Binding interactions of a minibinder with the E3 ubiquitin-protein ligase MYLIP-A-like

The target is E3 ubiquitin-protein ligase MYLIP-A-like from Clupeocephala, possibly a single domain of it: MLCHITRPDSVVMEVDVDQKANGEDCLHKVCRKLGIIEVDYFGLQFCGSKGESLWLNLRNRISQQMDNLAPCRLKLRVKFFVEPHLTLQEQTRGKFDLPYANSVW

The starting binder is a helical minibinder of 74 residues: MSREEELRRIRREMVRAVRRLLFGSGGLVVVEELPEIMEQVMARARGLPPEIRREIRREVRRLFREFRARRAAQ

Predicted complex (target, then binder):
Amino acid sequence: MLCHITRPDSVVMEVDVDQKANGEDCLHKVCRKLGIIEVDYFGLQFCGSKGESLWLNLRNRISQQMDNLAPCRLKLRVKFFVEPHLTLQEQTRGKFDLPYANSVW
Amino acid sequence: MSREEELRRIRREMVRAVRRLLFGSGGLVVVEELPEIMEQVMARARGLPPEIRREIRREVRRLFREFRARRAAQ
């Protein structure tokens, strides 16, 4: 399925992912095309039915989280660490990311 | 490793991650995102001693000033 990804600088890019792709599959493909090594510090947002921005759950299939898939429209945003209270309007909860303590740094 | 050494390591890793995000992402990050980035960093630091959190905030603010200055010069 075709995804239209809007970057933080408003440039739109396209990626093609498997019909059964989860959010992580799409994010990794986007980061690979952009040369982003710090994949764990970005996320994908989609527009909810009321126009709200929601975080795509990276562990679940994209097709199970979004109503519109032709094309699948996503925003690439920084998701360094997500506050729990900022997830009030999201379909997927932000998570406190522990891997940076085990990062390659 | 002593607790003090581990806390300094964690601080350094967090600051390095922010530096890499700002200057290593090929211009992907924009100035308008900086407040949200600080919120996310400090949420991650929530379990750290107050002194370490203050140091992280100070160092990240320094990186943000540098980032803004470079963007203004473009």

The site centres on a hydrophobic patch formed by target Tyr41, Phe42, Val78 and Phe80, which the binder's first two helices cover. The loop between those helices lies against target Arg7, Pro8, Asp9 and neighbouring nonpolar residues, while target Glu38 and Arg77 form salt bridges with the binder. All structures and outcomes here are computed rather than measured, and may be mistaken. Every mutation is made in the binder, on the best design so far.

Q: Binder Arg44, in helix 2, rests against target Phe81. Is Arg44→Met a predicted upgrade?

A: No, more of a sidegrade, and it is not kept. The binder shifts, and Met44 meets target Phe80 instead. Trading one aromatic neighbour for another seems to bring little net gain.

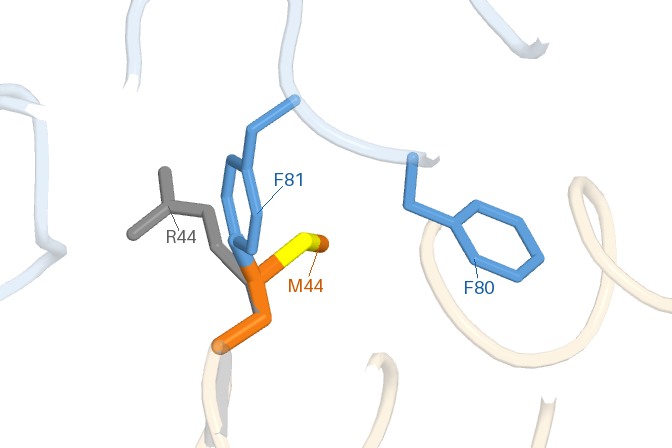
Arg44→Met near target Phe80 and Phe81, with the old binder overlaid on the new pose, the old side chain gray, the new one orange and target residues blue. The close-ups each come from a single predicted structure, whose polar contacts are dashed; the text counts only contacts that most of the models share.

Q: Binder Glu13, in helix 1, has no stable target contact. Binder Gln40, in helix 2, hydrogen-bonds to the backbone of target Val78 and Phe80 and leans on Phe80. Is the Glu13→Asp, Gln40→Arg variant predicted to bind more strongly or more weakly than the best design so far?

A: More weakly, and both mutations are dropped. The binder can no longer be placed reliably. Arginine probably cannot reproduce the backbone bonds of glutamine's amide, though aspartate, a poor helix former, may contribute.

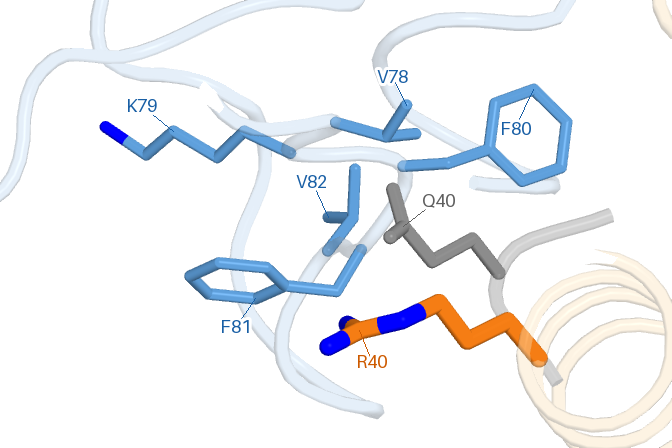
Gln40→Arg beside target Val78 through Val82.

Q: Binder Met14, in helix 1, grazes target Phe80, and binder Val30, in the loop, touches target Asp9. How are Met14→Trp and Val30→Trp expected to change binding?

A: They leave predicted binding about as is and are not kept. Trp14 reaches target Phe80, Val82 and Thr87 and hydrogen-bonds to the Leu86 backbone. Trp30 covers target Pro8, Asp9 and Leu76, with a hydrogen bond to Asp9. However, the pose moves, separating binder Ala17 from target Tyr41 and binder Leu28 from target Arg7 and Pro8. Gains and losses may cancel.

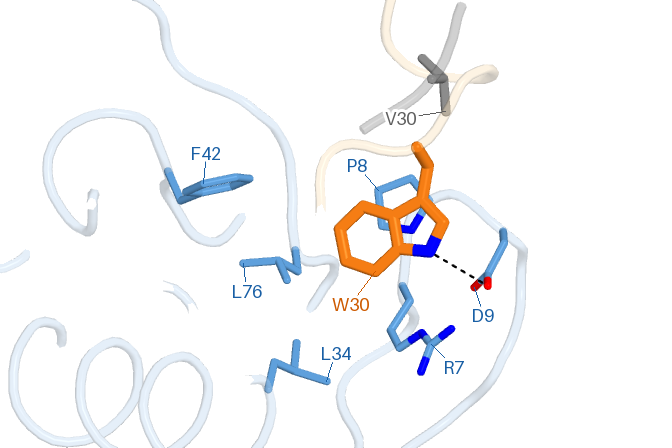
Val30→Trp with target Pro8, Asp9, Leu76 and their neighbours.

Q: Binder Glu6, in helix 1, has no regular partner on the target, and binder Arg44 touches target Phe81. Can Glu6→Arg with Arg44→Gln be regarded as beneficial for predicted binding?

A: Yes, the pair is beneficial, and this becomes the best design so far. Arg6 hydrogen-bonds to target Gln89 and forms a salt bridge with Glu90, although it also nears the target's like-charged Arg93. Gln44 hydrogen-bonds to the backbone of target Phe80 and Val82. In the shifted pose, binder Arg3 and Leu7 reach target Glu90 and binder Glu13 reaches target Leu86, while binder Arg20 loses its bridge to target Glu38. Both charge pairing and backbone bonding plausibly help, but their shares cannot be separated.

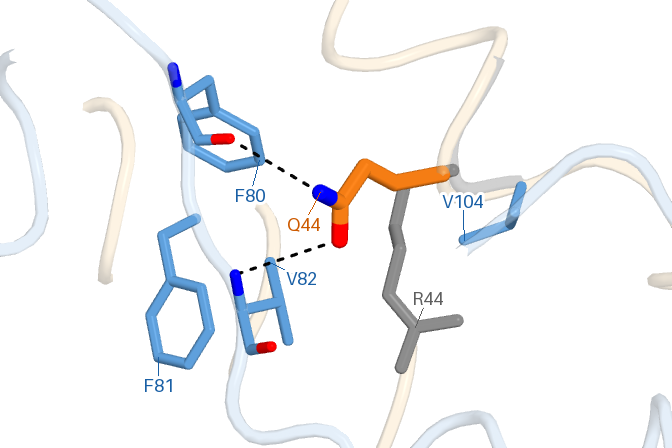
Arg44→Gln near target Phe80, Phe81 and Val82, with the old binder overlaid on the new pose.

Q: Binder Glu13 now touches target Leu86, and binder Arg20, also in helix 1, brushes target Glu38 and Tyr41. Is Glu13→Leu with Arg20→Tyr an upgrade?

A: No, a predicted downgrade, and neither is kept. Tyr20 settles against target Glu38, Tyr41 and Phe42, but Leu13 makes no lasting contact. The binder moves, and its Arg3 and Leu7 leave target Glu90. The gain at one end of helix 1 may come at the other end's expense.

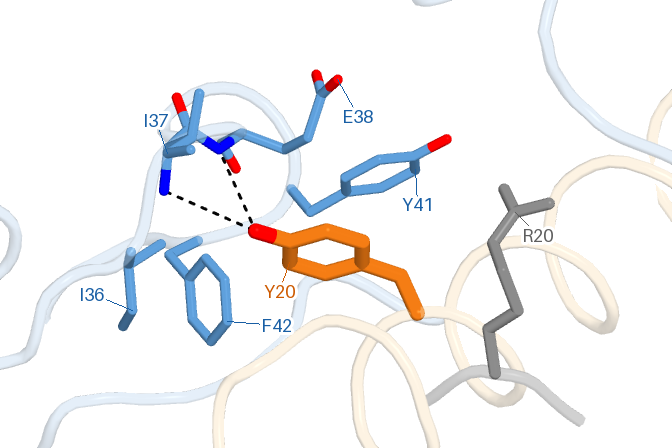
Arg20→Tyr with target Glu38, Tyr41 and Phe42.

Q: Binder Ala17, in helix 1, sits against target Tyr41 and Phe80, while binder Arg62, in helix 3, has no stable target contact. Is the Ala17→Ile, Arg62→Ala variant a stronger or weaker binder than the best design so far?

A: Stronger, by prediction, and both mutations are carried forward. Ile17 keeps alanine's partners and adds target Val82, while Ala62 stays out of the interface. Binder Met14 gains target Phe80 and binder Arg20 regains its salt bridge, though binder Leu21 and Leu28 lose some contact. Fuller hydrophobic packing at position 17 is the likely reason, but this design alone does not isolate it.

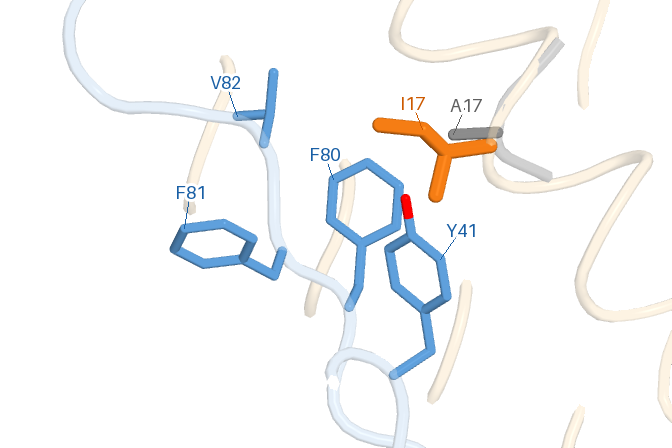
Ala17→Ile among target Tyr41, Phe80 and Val82.

Q: Binder Ile17 contacts target Tyr41, Phe80 and Val82. How does Ile17→Thr change binding?

A: It erodes predicted binding, so isoleucine stays. Thr17 keeps the aromatic partners but loses target Val82, and binder Arg6 loses its hydrogen bond to target Gln89. A smaller side chain bearing a hydroxyl probably suits this greasy patch poorly.

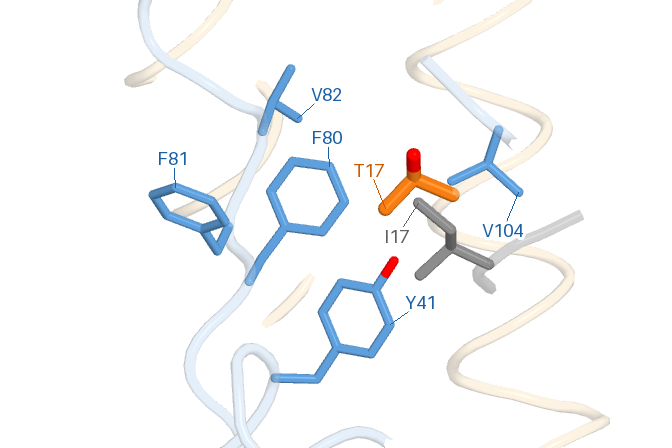
Ile17→Thr among target Tyr41, Phe80 and Val82.

Q: In helix 1, binder Met14 touches target Phe80 and Val82, and binder Val18 touches the same phenylalanine. Can Met14→Leu with Val18→Trp be regarded as beneficial?

A: No, the pair is predicted to be highly detrimental and is discarded. No dependable bound arrangement emerges. Tryptophan may be too bulky for valine's place beside target Phe80, although losing the flexible methionine could also matter.

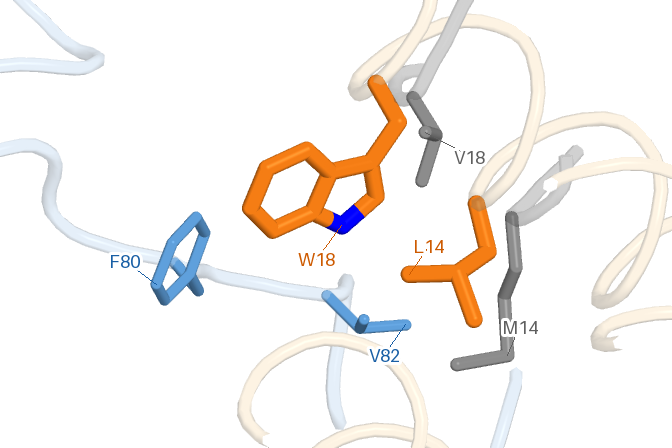
Met14→Leu and Val18→Trp with target Phe80 and Val82.

Q: Binder Leu21, in helix 1, lies against target Tyr41 and Val78. Is Leu21→Ile an upgrade?

A: Yes, a predicted upgrade, and it becomes the best design so far. Ile21 touches the same residues, so the contacts do not explain the gain. Branching nearer the backbone may fit this surface more snugly.

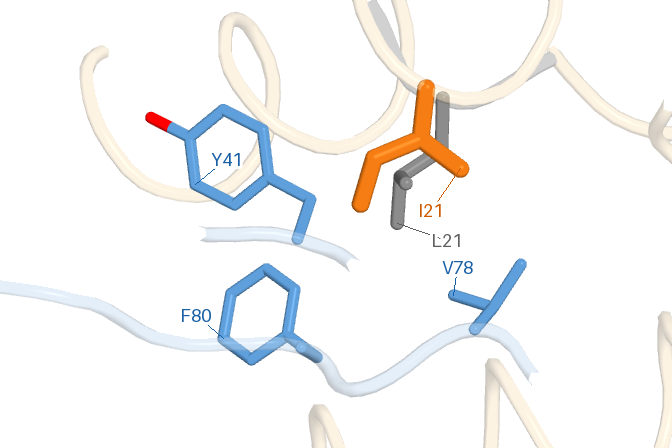
Leu21→Ile with target Tyr41, Val78 and Phe80.

Q: Binder Arg46, in helix 2, makes no persistent target contact. Is the Arg46→Met variant a stronger or weaker binder than the best design so far?

A: Neither: it is predicted to be about on par and is not kept. Met46 also finds no partner, which probably explains why removing the charge matters little.

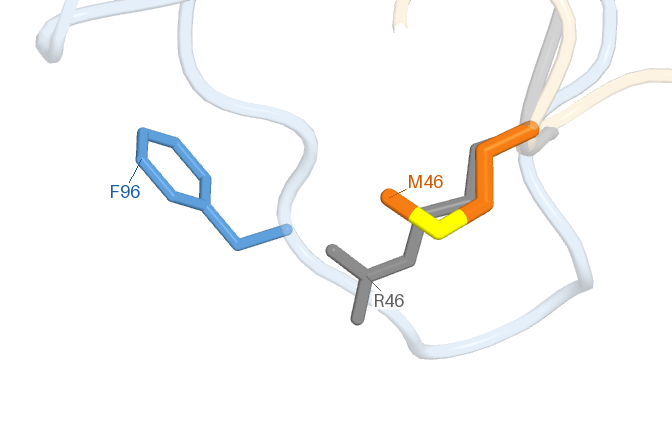
Arg46→Met with target Phe96.

Q: Binder Arg20 forms a salt bridge with target Glu38, and binder Leu48, in the loop after helix 2, touches target Glu90. How do Arg20→Val and Leu48→Tyr change binding?

A: They leave modelled binding about as is, and neither is adopted. Val20 rests on target Glu38 and Tyr41, and Tyr48 still meets target Glu90. The salt bridge appears dispensable, at least when other packing replaces it.

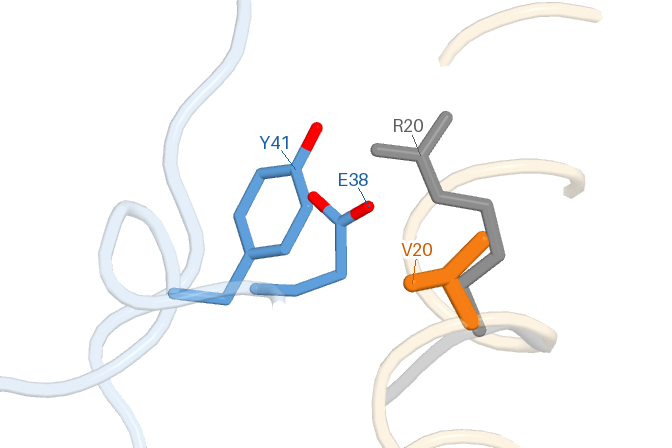
Arg20→Val beside target Glu38 and Tyr41.

Q: Binder Gln40 still hydrogen-bonds to the backbone of target Val78 and Phe80. Can Gln40→Val be regarded as beneficial?

A: No, it is severely detrimental to predicted binding and is rejected. The complex has no trustworthy pose. Valine is short and its side chain cannot form hydrogen bonds, so it probably leaves the target backbone unsatisfied.

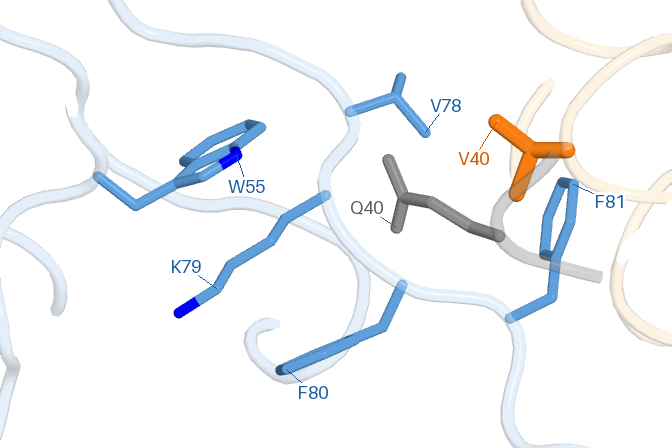
Gln40→Val with target Trp55, Val78 and Phe80.

Q: Besides bonding to the backbone, binder Gln40 presses against target Phe80. Is Gln40→Trp, which offers a large aromatic surface, an upgrade?

A: No, a large predicted downgrade, and glutamine stays. The binder's placement again becomes uncertain. Glutamine's slim amide can both donate and accept hydrogen bonds, which the side chains of arginine, valine and tryptophan cannot, and this likely explains why none can replace it.

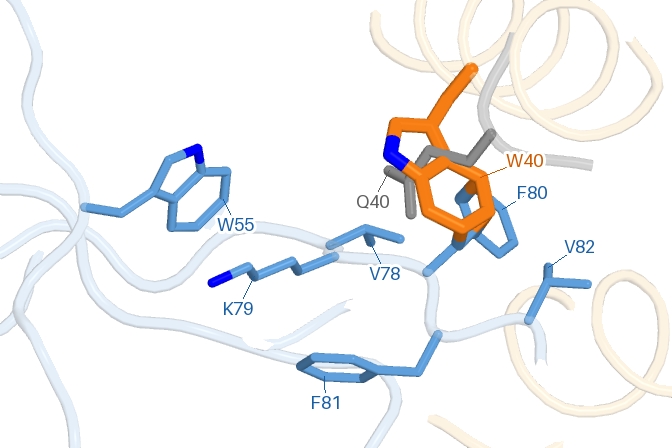
Gln40→Trp with target Trp55 and Val78 through Val82.

Q: Binder Gly47, in the loop after helix 2, has no consistent target contact. Is the Gly47→Lys variant a stronger or weaker binder than the best design so far?

A: Neither, as computed binding is about on par, and glycine remains. Lys47 forms no lasting contact despite target Glu90 in the vicinity. An opposite charge nearby is apparently not enough.

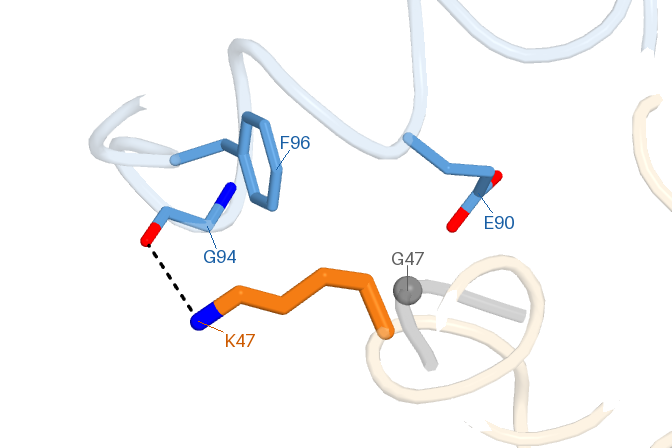
Gly47→Lys with target Glu90, Gly94 and Phe96.

Q: Binder Ile10, in helix 1, leans on target Leu86. How does Ile10→Leu change binding?

A: It leaves predicted binding essentially unchanged and is not kept. Leu10 meets the same target leucine, suggesting that either hydrophobic shape serves. The salt bridge from binder Arg3 to target Glu90 disappears without evident cost.

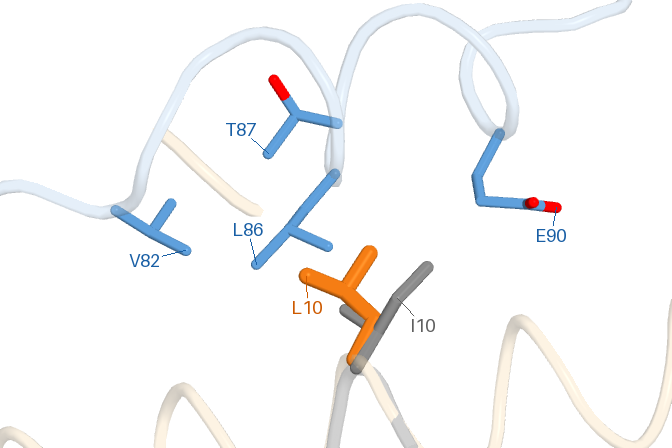
Ile10→Leu near target Leu86, Thr87 and Glu90.

Q: Binder Arg3, early in helix 1, lies against target Glu90 and pairs with its charge. Binder Val30 touches target Pro8 and Asp9. Can Arg3→Asn with Val30→Phe be regarded as beneficial?

A: No, the predicted effect is strongly detrimental, and both are dropped. Phe30 keeps valine's partners, but Asn3 loses touch with the target, and binder Arg6, Leu7 and Ile10 lose their packing against target Gln89, Glu90 and Leu86, respectively. This wider loosening seems a likelier cause than the salt bridge alone, which the previous design loses harmlessly. A cost from Phe30 cannot be excluded.

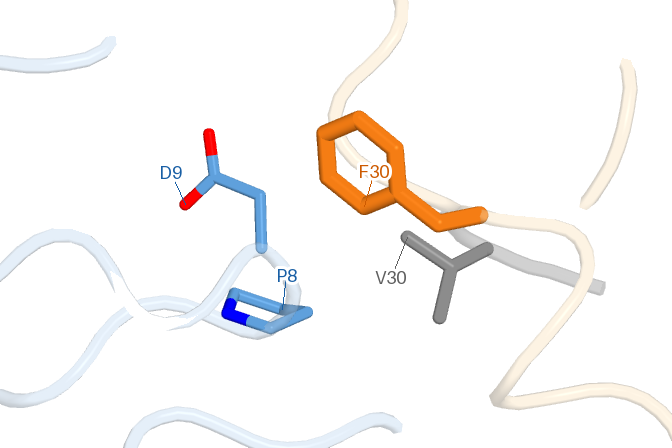
Val30→Phe beside target Pro8 and Asp9.

Q: Neither binder Ala43, in helix 2, nor binder Glu66, in helix 3, steadily touches the target. Is Ala43→Asp with Glu66→Arg an upgrade?

A: No, more of a predicted sidegrade, and it is set aside. Both new residues remain outside the interface, where their charges presumably matter little.

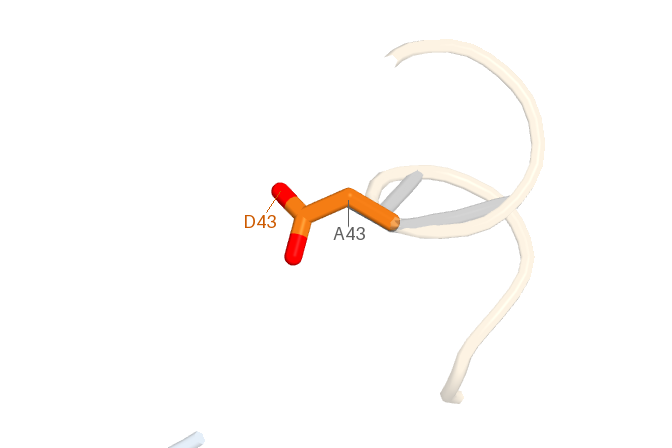
Ala43→Asp, with no target residue near enough to be drawn.

Q: Binder Leu28, in the first loop, nestles among target Arg7, Pro8, Leu34, Ile36 and Phe42. Binder Ile37, in helix 2, touches target Val78. Is the Leu28→Ile, Ile37→Trp variant a stronger or weaker binder than the best design so far?

A: Far weaker, by prediction, so neither is kept. Ile28 loses target Leu34, while Trp37 adds target Phe80. The pose changes, taking binder Arg6 off target Gln89 and binder Ile17 off target Val82, and breaking the hydrogen bond from binder Glu33 to the target Val78 backbone. Tryptophan may wedge the binder out of position, isoleucine may fit its pocket poorly, or both.

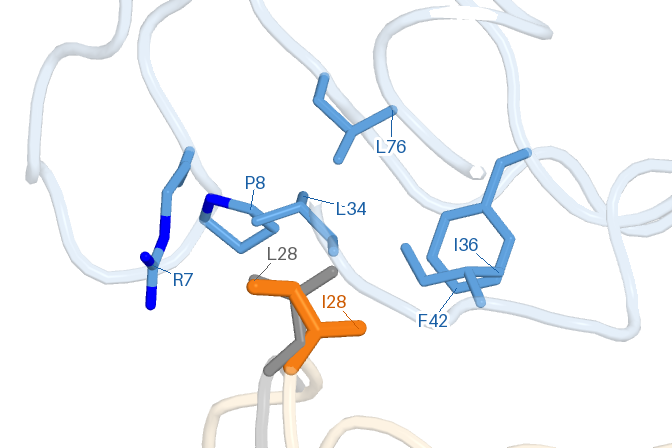
Leu28→Ile among target Arg7, Pro8, Leu34, Ile36 and Phe42.

Q: Binder Ile17 sits against target Tyr41, Phe80 and Val82, while binder Arg46 lacks a regular target partner. How do Ile17→Val and Arg46→His change binding?

A: They leave expected binding about as is and are not adopted. Val17 keeps all of isoleucine's partners, and His46 makes a backbone hydrogen bond with target Gln91. Valine resembles threonine in shape, so nonpolar character may matter more than length at position 17, although His46 could mask a small loss.

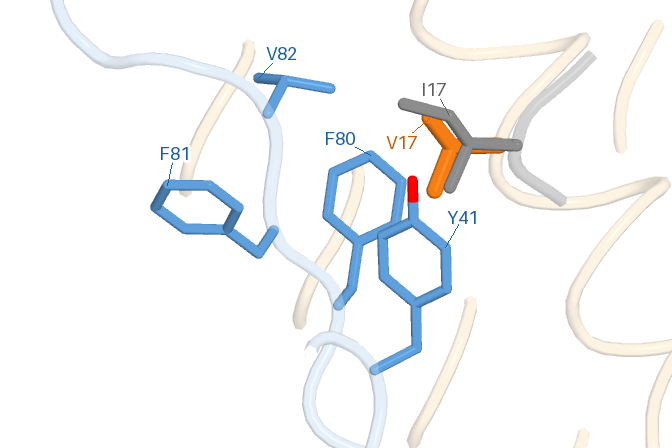
Ile17→Val among target Tyr41, Phe80 and Val82.

The best design overall carries Glu6→Arg, Ala17→Ile, Leu21→Ile, Arg44→Gln and Arg62→Ala. It is predicted to bind far better than the starting binder, and its interface is modelled with confidence.

Its sequence is: MSREERLRRIRREMVRIVRRILFGSGGLVVVEELPEIMEQVMAQARGLPPEIRREIRREVRALFREFRARRAAQ

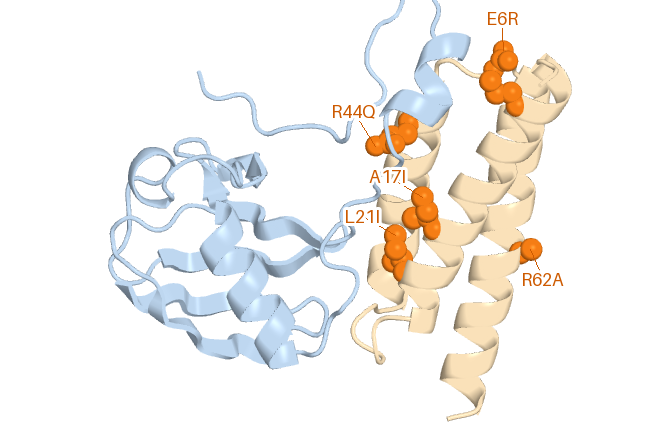
The whole final complex, with the target pale blue, the binder pale orange and side chains that differ from the start as orange spheres.

For this target, the predictions favor hydrophobic packing around its Phe80 together with hydrogen bonds to the adjoining backbone. Binder Gln40 is the clearest requirement, and binder Gln44 extends the same amide chemistry to target Val82. Facing target Tyr41, the favored binder residues are isoleucine or perhaps valine at 17, and isoleucine over leucine at 21. Binder Met14, Val18, Leu28, Ile37 and Val41 supply further nonpolar contact.

At the edges, the predictions favor keeping the start of helix 1 against target Leu86, Gln89 and Glu90, with binder arginines at 3 and 6 and aliphatic residues at 7 and 10. Binder Glu33 and Glu36 pair with target Arg77, though their importance is untested. Binder positions 43, 46, 47 and 66 tolerate the changes tried but gain nothing. The predictions argue against replacing Gln40 or putting a polar residue at 17 and, less certainly because those mutations come in pairs, against tryptophan at 18 or 37.